# Nanobody designs against a DUF5780 domain-containing protein

Target, a DUF5780 domain-containing protein: MYPDLLSAVAKNNSAKEIKRIMIGFVAWDEAGNPVKLKANFDIHKDYYFSAESDELSMKPGDEYGRKNGLPLDAKVKVASFKAIVEQYEDVDGKIWDNPELREFNKVYVGKKLSEIENVDKYIYE

Starting nanobody: EVQLQASGGGFVQPGGSLRLSCAASGYIESINFMGWFRQAPGKEREFVSAIDWEDDDETYYADSVKGRFTISRDNSKNTVYLQMNSLRAEDTATYYCAPTYGFNYIDQDRSYRYWGQGTQVTVSS

Predicted structure:
């Protein structure tokens, strides 16, 4: 039985209310091969999808994303996935960009699970 | 933050060539892509080209410029170049460069920040 939604829960550990968040996803099938995720624009990476959520009211300590994420087409069969917070914007318009995003992409995007040596390296906030 | 200086614009006849430069300074460590956009009077800013900040081979082009424009970079100078060949009157615009910090939506101007003044390119006989 395969999921029809990829989602990840993000917790606001900052001192400011967050109004916009971007969460990226990578996924693998049962054989550990990377899965192409839904494309919704002309230029994108095949094995990495960014989900943007705006107009949020995530106060310090609030969580978001449990029921919001990347809907999967029925033909897309995901056995495992990882998510990363790409960036968030607080109510003052200040943006935090995750400095680990590039390394996350190098390690996971387009790679078979068997090629990945340290799956627990990245810590999400 | 990041300062971007676009230069190299000018007046050129149809069929001619120009090379634009985009020099980055300040906090550049989290840049993922550098993009070129252009805006003609009375029109919306449109995507031209983008290049991965660390991978010379990961390049993207708008359909209207493919085969005529080439984006490249020089890491030793934190500079991205746009070689524009076979210029046409419809290429007349102010050209802007800007960084993005994600790996998707790289053809959308809302993904980019720190827009500078731009450099004018005028193609006319």
């Amino acid at each position: 039985m395969y999921p029809d939604l990829l989602s990840a829960v993000a917790k606001n550990n900052s001192a400011k209310e967050i109004k916009r968040i971007m969460i990226g996803f990578v996924a693998w099938d049962e054989a550990g091969n990377p899965v192409k995720l839904k494309a919704n624009f002309d230029i994108h990476k095949d094995y990495y999808f960014s989900a943007e959520s705006d107009e949020l009211s995530m106060k310090p300590g609030d969580e978001y994303g449990r029921k919001n994420g990347l809907p999967l087409d029925a033909k897309v069969k995901v056995a495992s996935f990882k998510a990363i917070v790409e960036q968030y914007e607080d109510v003052d318009g200040k943006i935090w960009d995750n400095p680990e995003l590039r390394e996350f992409n190098k390690v996971y995007v387009g790679k078979k699970l068997s090629e990945i040596e340290n799956v627990d390296k990245y810590i999400y906030e | 933050e990041v300062q971007l200086q676009a230069s190299g614009g000018g007046f050129v006849q149809p069929g001619g060539s120009l090379r634009l430069s985009c020099a980055a300074s300040g906090y550049i460590e989290s840049i993922n892509f550098m993009g070129w956009f252009r805006q003609a009077p009375g029109k919306e800013r449109e995507f031209v080209s983008a290049i991965d900040w660390e991978d010379d081979d990961e390049t993207y082009y708008a359909d209207s410029v493919k085969g005529r424009f080439t984006i490249s970079r020089d890491n030793s100078k934190n500079t991205v170049y746009l070689q524009m060949n076979s210029l046409r009157a419809e290429d007349t615009a102010t050209y802007y460069c800007a960084p993005t910090y994600g790996f998707n939506y790289i053809d959308q101007d809302r993904s980019y920040r720190y827009w500078g003044q731009g450099t004018q390119v005028t193609v006319s006989s």

Residues in both chains were numbered sequentially, so nanobody positions do not follow antibody schemes. Structures and outcomes alike were computed, not measured; every effect on binding described here is a prediction from models.

The modelled site on the target combined a loop running from Phe41 to Asp46, nearby Tyr48, strand residues such as Met22, Ser50, Glu52, Ile95 and Asp97, and a helical patch formed by Leu101, Arg102 and Asn105. It therefore offered greasy surface beside both positive and negative charges. In the starting design, the nanobody's CDR3 covered most of this area, while CDR1 and CDR2 reached Arg102 and Lys45. Each design below was built on the template, meaning the best design so far.

## 1. Phe103→Gln

Bottom line on Phe103→Gln: poorer predicted binding, so the template was kept. Phe103, in the binder's CDR3, had packed against the target's Lys45, Tyr48, Leu101, Arg102 and Asn105. The model could not place Gln103 reliably, and those contacts could not be counted on. A likely reason is that the polar glutamine side chain replaced a broad hydrophobic surface that had covered Leu101 and its neighbors.

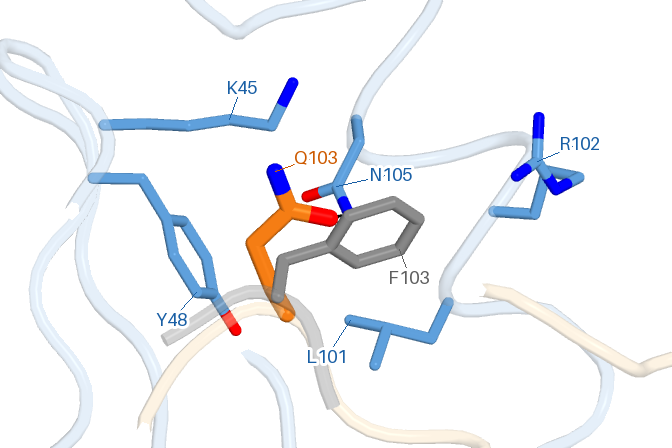
Phe103→Gln, with the old side chain in gray, the new one in orange and the target's Lys45, Tyr48, Leu101, Arg102 and Asn105 in blue. Each close-up shows one of several predicted models, with close polar atoms joined by dashes; the text goes by what most predictions agree on, which may be fewer bonds.

## 2. Tyr101→Phe with Phe103→Leu

Binding to the target was assessed for the Tyr101→Phe, Phe103→Leu variant, which was predicted to bind more strongly than the template and replaced it. In CDR3, Phe101 still packed on the target's Asp97, as Tyr101 had. Leu103 kept the contacts with Lys45, Tyr48, Leu101 and Asn105 but lost the one with Arg102. Leucine, though smaller than phenylalanine, is still hydrophobic, which probably suited this patch. The two substitutions were made together, so their shares of the gain are unknown.

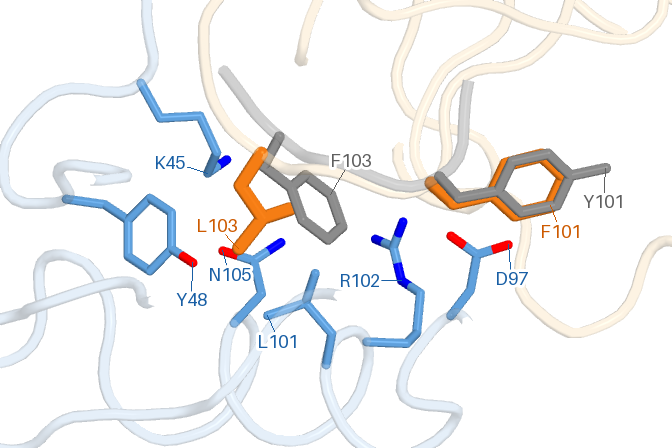
Tyr101→Phe and Phe103→Leu, shown with the target's Lys45, Tyr48, Asp97, Leu101, Arg102 and Asn105.

## 3. Glu58→Tyr with Ile106→His

Following Glu58→Tyr and Ile106→His, predicted binding to the target was reduced, and the template stayed. Glu58, in CDR2, had formed a salt bridge with the target's Lys45; Ile106, in CDR3, had packed on its Ile43. Neither replacement settled into a dependable position. Tyrosine has no negative charge to offer Lys45, and histidine is more polar than isoleucine beside Ile43. Either loss could have contributed, and the pair does not separate them.

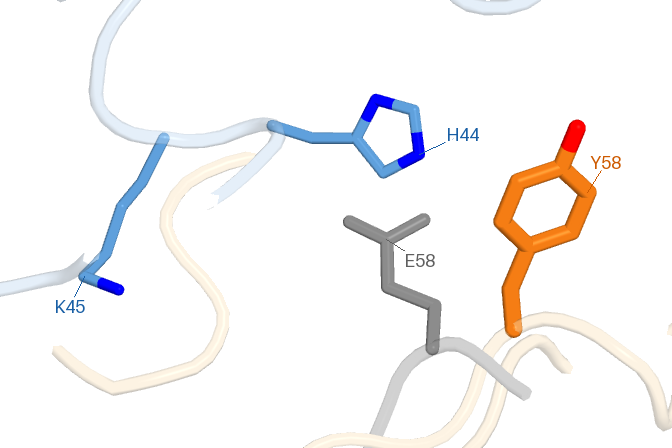
Glu58→Tyr, shown with the target's His44 and Lys45.

## 4. Phe33→Glu with Tyr105→Ser

Here Phe33→Glu and Tyr105→Ser were examined together. Binding was predicted to be greatly diminished by them, and neither was carried forward. Phe33, in CDR1, had made only slight contact with the target's Lys45. Tyr105, in CDR3, had done more, packing on Phe41 and Ser50 and hydrogen-bonding through its side chain to the backbone of Ser50. Neither new side chain was placed with confidence. Serine is too small to replace tyrosine's aromatic surface, a plausible part of the loss, though the effect of Glu33 cannot be separated from it.

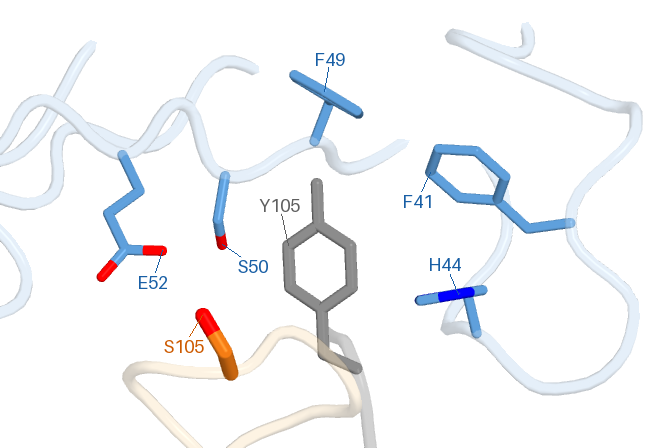
Tyr105→Ser, with the variant laid onto the earlier design's pose, near the target's Phe41, His44, Phe49, Ser50 and Glu52.

## 5. Ser30→Gly with Phe101→Met

Mutant Ser30→Gly, Phe101→Met: target binding was predicted to be about the same, and the template was retained. In CDR1, Ser30 had only grazed the target's Pro99, and Gly30 only grazed Arg102. In CDR3, Met101 packed on Asp97 just as Phe101 had. The binder's Asn32 also gained packing on Arg102. Methionine is hydrophobic too, which may be why position 101 kept its contact without an aromatic ring.

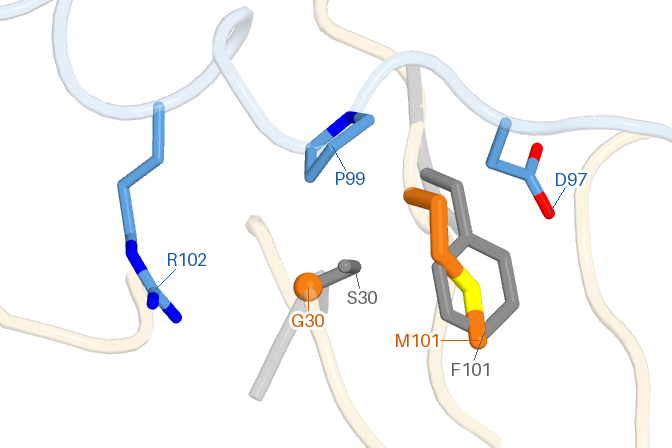
Ser30→Gly and Phe101→Met, shown with the target's Asp97, Pro99 and Arg102.

## 6. Asn104→Ile with Arg113→Thr

The effect of Asn104→Ile and Arg113→Thr on predicted binding, judged against the template, was a large reduction; the template did not change. In CDR3, the Asn104 side chain had hydrogen-bonded to the backbone of the target's Tyr48. Arg113 had packed on Ile95 and formed a salt bridge with Asp97. The model gave no trustworthy placement for either new residue. Isoleucine's side chain cannot hydrogen-bond and threonine carries no charge, so both original interactions were probably forfeited. Which loss mattered more is unresolved.

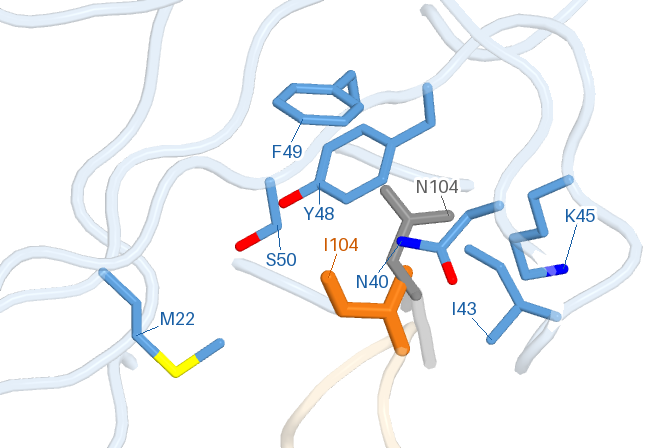
Asn104→Ile, shown with the target's Met22, Asn40, Ile43, Lys45, Tyr48, Phe49 and Ser50.

## 7. Asn32→Pro with Asp107→Ile

Bottom line on Asn32→Pro with Asp107→Ile: much poorer predicted binding, and the template stood. Asn32, in CDR1, had hydrogen-bonded through its side chain to the target's Arg102, while Asp107, in CDR3, had packed on Ile43. Neither replacement held a reliable position. Proline's side chain cannot make the hydrogen bond that asparagine made, which may explain part of the drop. The contacts do not show why isoleucine failed to keep the packing on Ile43, or how much it mattered.

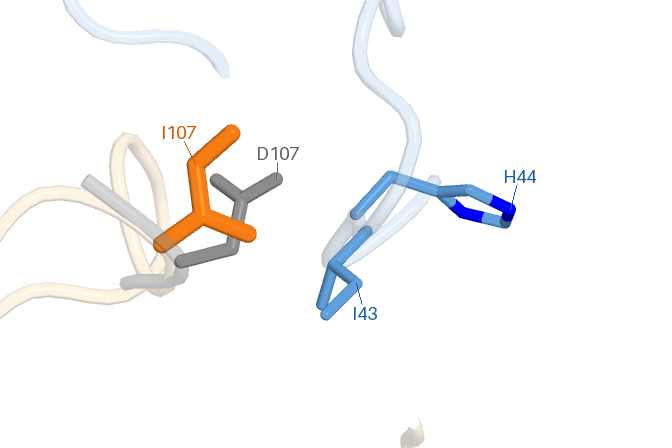
Asp107→Ile, shown with the target's Ile43 and His44.

## 8. Arg110→Pro

Binding was assessed for the Arg110→Pro variant, which was predicted to bind about as strongly as the template; the template was left as it was. Arg110, in CDR3, had formed a salt bridge with the target's Glu52. Pro110 has no charge and made no lasting contact with the target. Since predicted binding held up without the salt bridge, that interaction probably contributed little to the computed result.

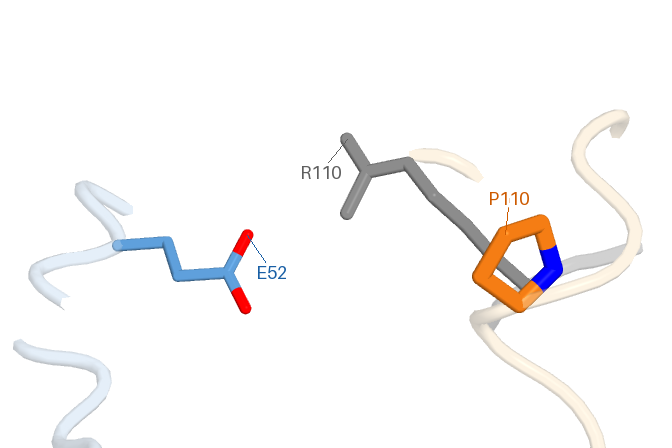
Arg110→Pro, shown with the target's Glu52.

## 9. Asp52→Asn

Following Asp52→Asn, predicted binding was essentially unaltered, and the template was kept. Asp52, in CDR2, had formed a salt bridge with the target's Arg102. Asparagine is similar in size but neutral, so the salt bridge disappeared, leaving a faint contact with Asn105. The negative charge at position 52 therefore seemed dispensable in this setting.

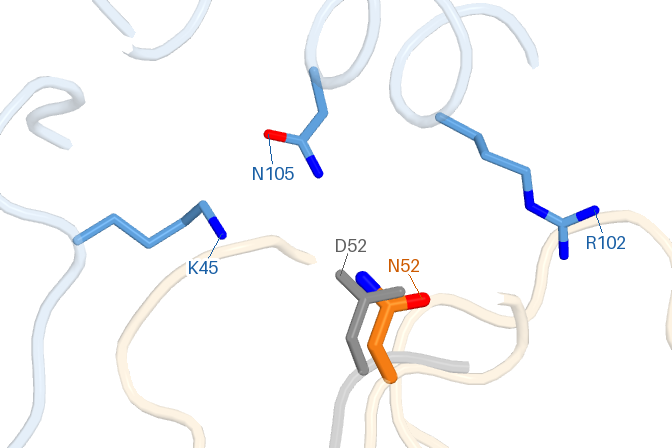
Asp52→Asn, shown with the target's Lys45, Arg102 and Asn105.

## 10. Ile31→Arg

Here Ile31→Arg was examined alone. Predicted binding was greatly diminished by it, and the template remained in place. Ile31, in CDR1, had made only marginal contact with the target's Arg102, and Arg31 could not be positioned confidently. Bringing a second positive charge near Arg102 may have been unfavorable. Even so, the contacts lost were too few to account fully for so large a drop.

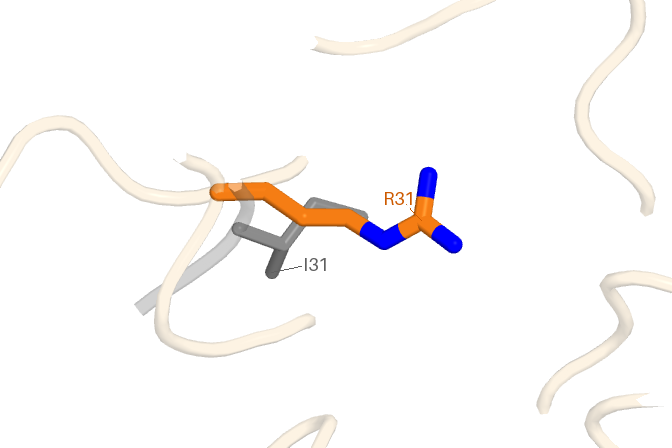
Ile31→Arg, with no target residue close enough to be drawn.

## 11. Ser30→Phe with Ile106→Pro

Mutant Ser30→Phe, Ile106→Pro: target binding was predicted to be diminished, so the template was not replaced. Ser30, in CDR1, had merely skimmed the target's Pro99, whereas Ile106, in CDR3, had packed on Ile43. Neither Phe30 nor Pro106 took up a well-defined position. Proline offers less hydrophobic side chain than isoleucine, so weaker cover over Ile43 is one possible cause, but Phe30 may have contributed.

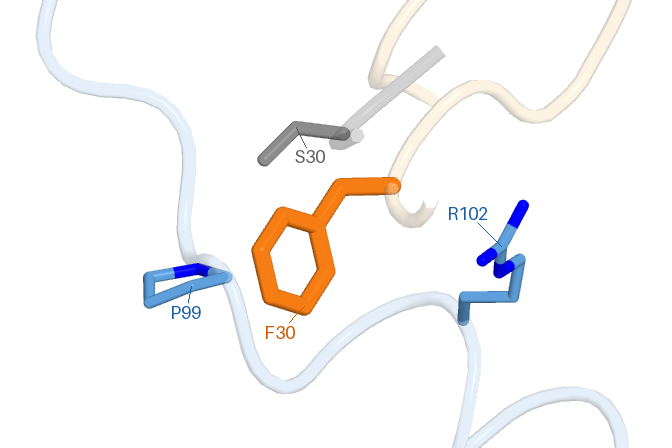
Ser30→Phe, shown with the target's Pro99 and Arg102.

## 12. Asn104→Gly

The effect of Asn104→Gly on predicted binding, judged against the template, was an improvement, and the variant became the new template. The side-chain hydrogen bond from Asn104 to the backbone of the target's Tyr48 was lost. Gly104 made only light contacts with Ile43, His44, Tyr48, Ser50 and Glu86.

Elsewhere, the binder's Asp52 formed a salt bridge with the target's Lys45, and the Tyr60 side chain hydrogen-bonded to the backbone of Asp46. Against that, Glu58 came close to the like-charged Asp46, Phe47 lost its packing on Ile43, and Glu54 lost its salt bridge with Lys106. Glycine's lack of a side chain may have let the loop fit more closely, with the new contacts outweighing the lost ones.

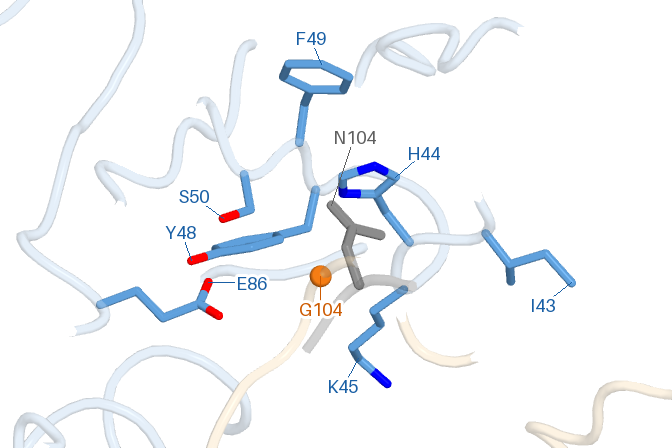
Asn104→Gly, shown with the target's Ile43, His44, Lys45, Tyr48, Phe49, Ser50 and Glu86.

## 13. Phe33→Tyr with Tyr105→Gly

Bottom line on Phe33→Tyr with Tyr105→Gly: poorer predicted binding, leaving the template unchanged. In CDR1, packing of Phe33 on the target's Lys45 gave way to a hydrogen bond from Tyr33. In CDR3, Tyr105 had packed on Met22, Asp42, His44, Ser50 and Glu52, and had hydrogen-bonded to Ile43 and Ser50. Gly105 only brushed Phe41.

Phe47 and Gln108 gained packing on Ile43 and Phe41, but Asp52 lost its salt bridge with Lys45 and Tyr60 its hydrogen bond to Asp46. The loss of the tyrosine side chain was probably costly, though this pair alone cannot prove it.

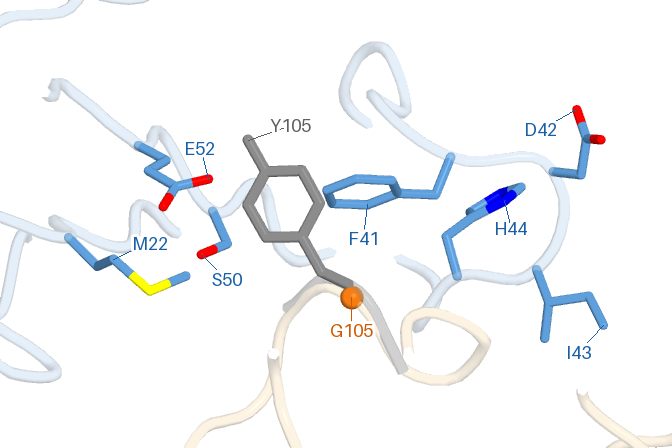
Tyr105→Gly in the variant that also carries Phe33→Tyr, shown with the target's Met22, Phe41, Asp42, Ile43, His44, Ser50 and Glu52.

## 14. Tyr105→Gly

Binding was assessed for the Tyr105→Gly variant, now without a change at Phe33; it was predicted to bind less strongly than the template, which stayed. Gly105 kept no stable contact with the target, giving up Tyr105's wide packing and hydrogen bonds. The Asp52 and Tyr60 interactions with Lys45 and Asp46 disappeared again, while Phe47 regained packing on Ile43. This variant isolated the substitution: removing the large aromatic side chain was enough to weaken predicted binding.

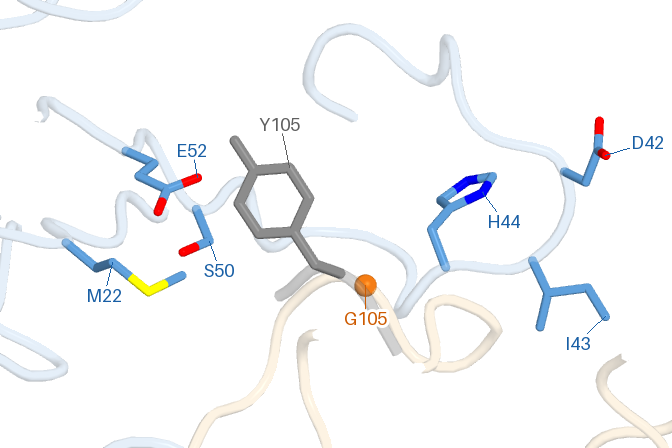
Tyr105→Gly as a single substitution, shown with the target's Met22, Asp42, Ile43, His44, Ser50 and Glu52.

## 15. Asn32→Leu with Asp52→Tyr

Following Asn32→Leu and Asp52→Tyr, predicted binding to the target was enhanced, and both substitutions entered the template. In CDR1, Asn32 had touched Leu101, Arg102 and Asn105 only lightly; Leu32 packed on Leu101 and Arg102. In CDR2, Asp52 gave up its salt bridge with Lys45, and Tyr52 hydrogen-bonded to Asn105. The binder's Glu58 also gained packing on Lys45. Leucine's hydrophobic side chain plausibly suited Leu101, but the gain belongs to the pair.

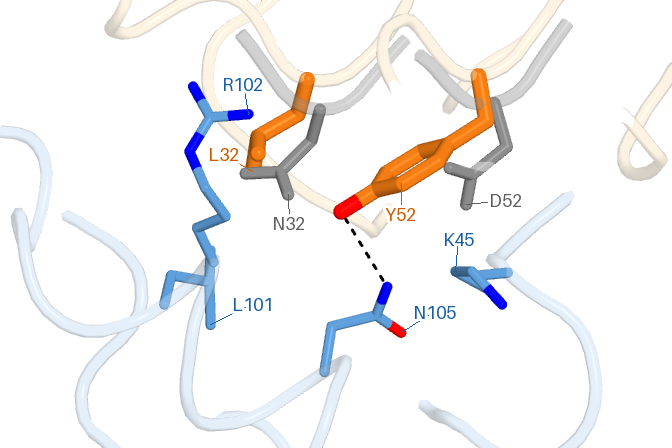
Asn32→Leu and Asp52→Tyr, shown with the target's Lys45, Leu101, Arg102 and Asn105.

## The best design

This last variant was the best overall. It carried Leu32, Tyr52, Phe101, Leu103 and Gly104, and was predicted to bind far better than the starting design, with moderate confidence in its modelled interface.

Final nanobody: EVQLQASGGGFVQPGGSLRLSCAASGYIESILFMGWFRQAPGKEREFVSAIYWEDDDETYYADSVKGRFTISRDNSKNTVYLQMNSLRAEDTATYYCAPTFGLGYIDQDRSYRYWGQGTQVTVSS

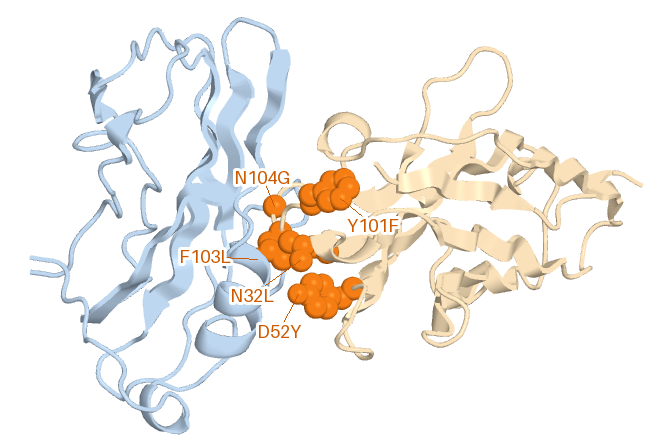
The whole final complex, with the target in pale blue, the nanobody in pale orange and the side chains that differ from the start as orange spheres.

## What this target wants from a binder

The predictions favor a CDR3 that keeps a large aromatic side chain at position 105, where tyrosine reached Met22, His44 and Ser50; glycine alone weakened predicted binding. Position 103 favors a hydrophobic side chain against Leu101 and Tyr48: glutamine did worse, while leucine did well alongside Phe101. Position 104 favors glycine, and isoleucine appeared only in a poor pair. Position 101 seems to accept either phenylalanine or methionine against Asp97.

Around the helical patch, leucine at 32 and tyrosine at 52 are favored as a pair. Keeping Ile106 near Ile43, Glu58 near Lys45 and Arg113 near Asp97 looks prudent, though each was changed only in company. The charges of Asp52 and Arg110 seemed expendable when replaced singly in an earlier template.

The predictions advise against arginine at 31, polar glutamine at 103 and the loss of the aromatic side chain at 105. Proline at 32 and isoleucine at 107 are also suspect, but they were only tried together.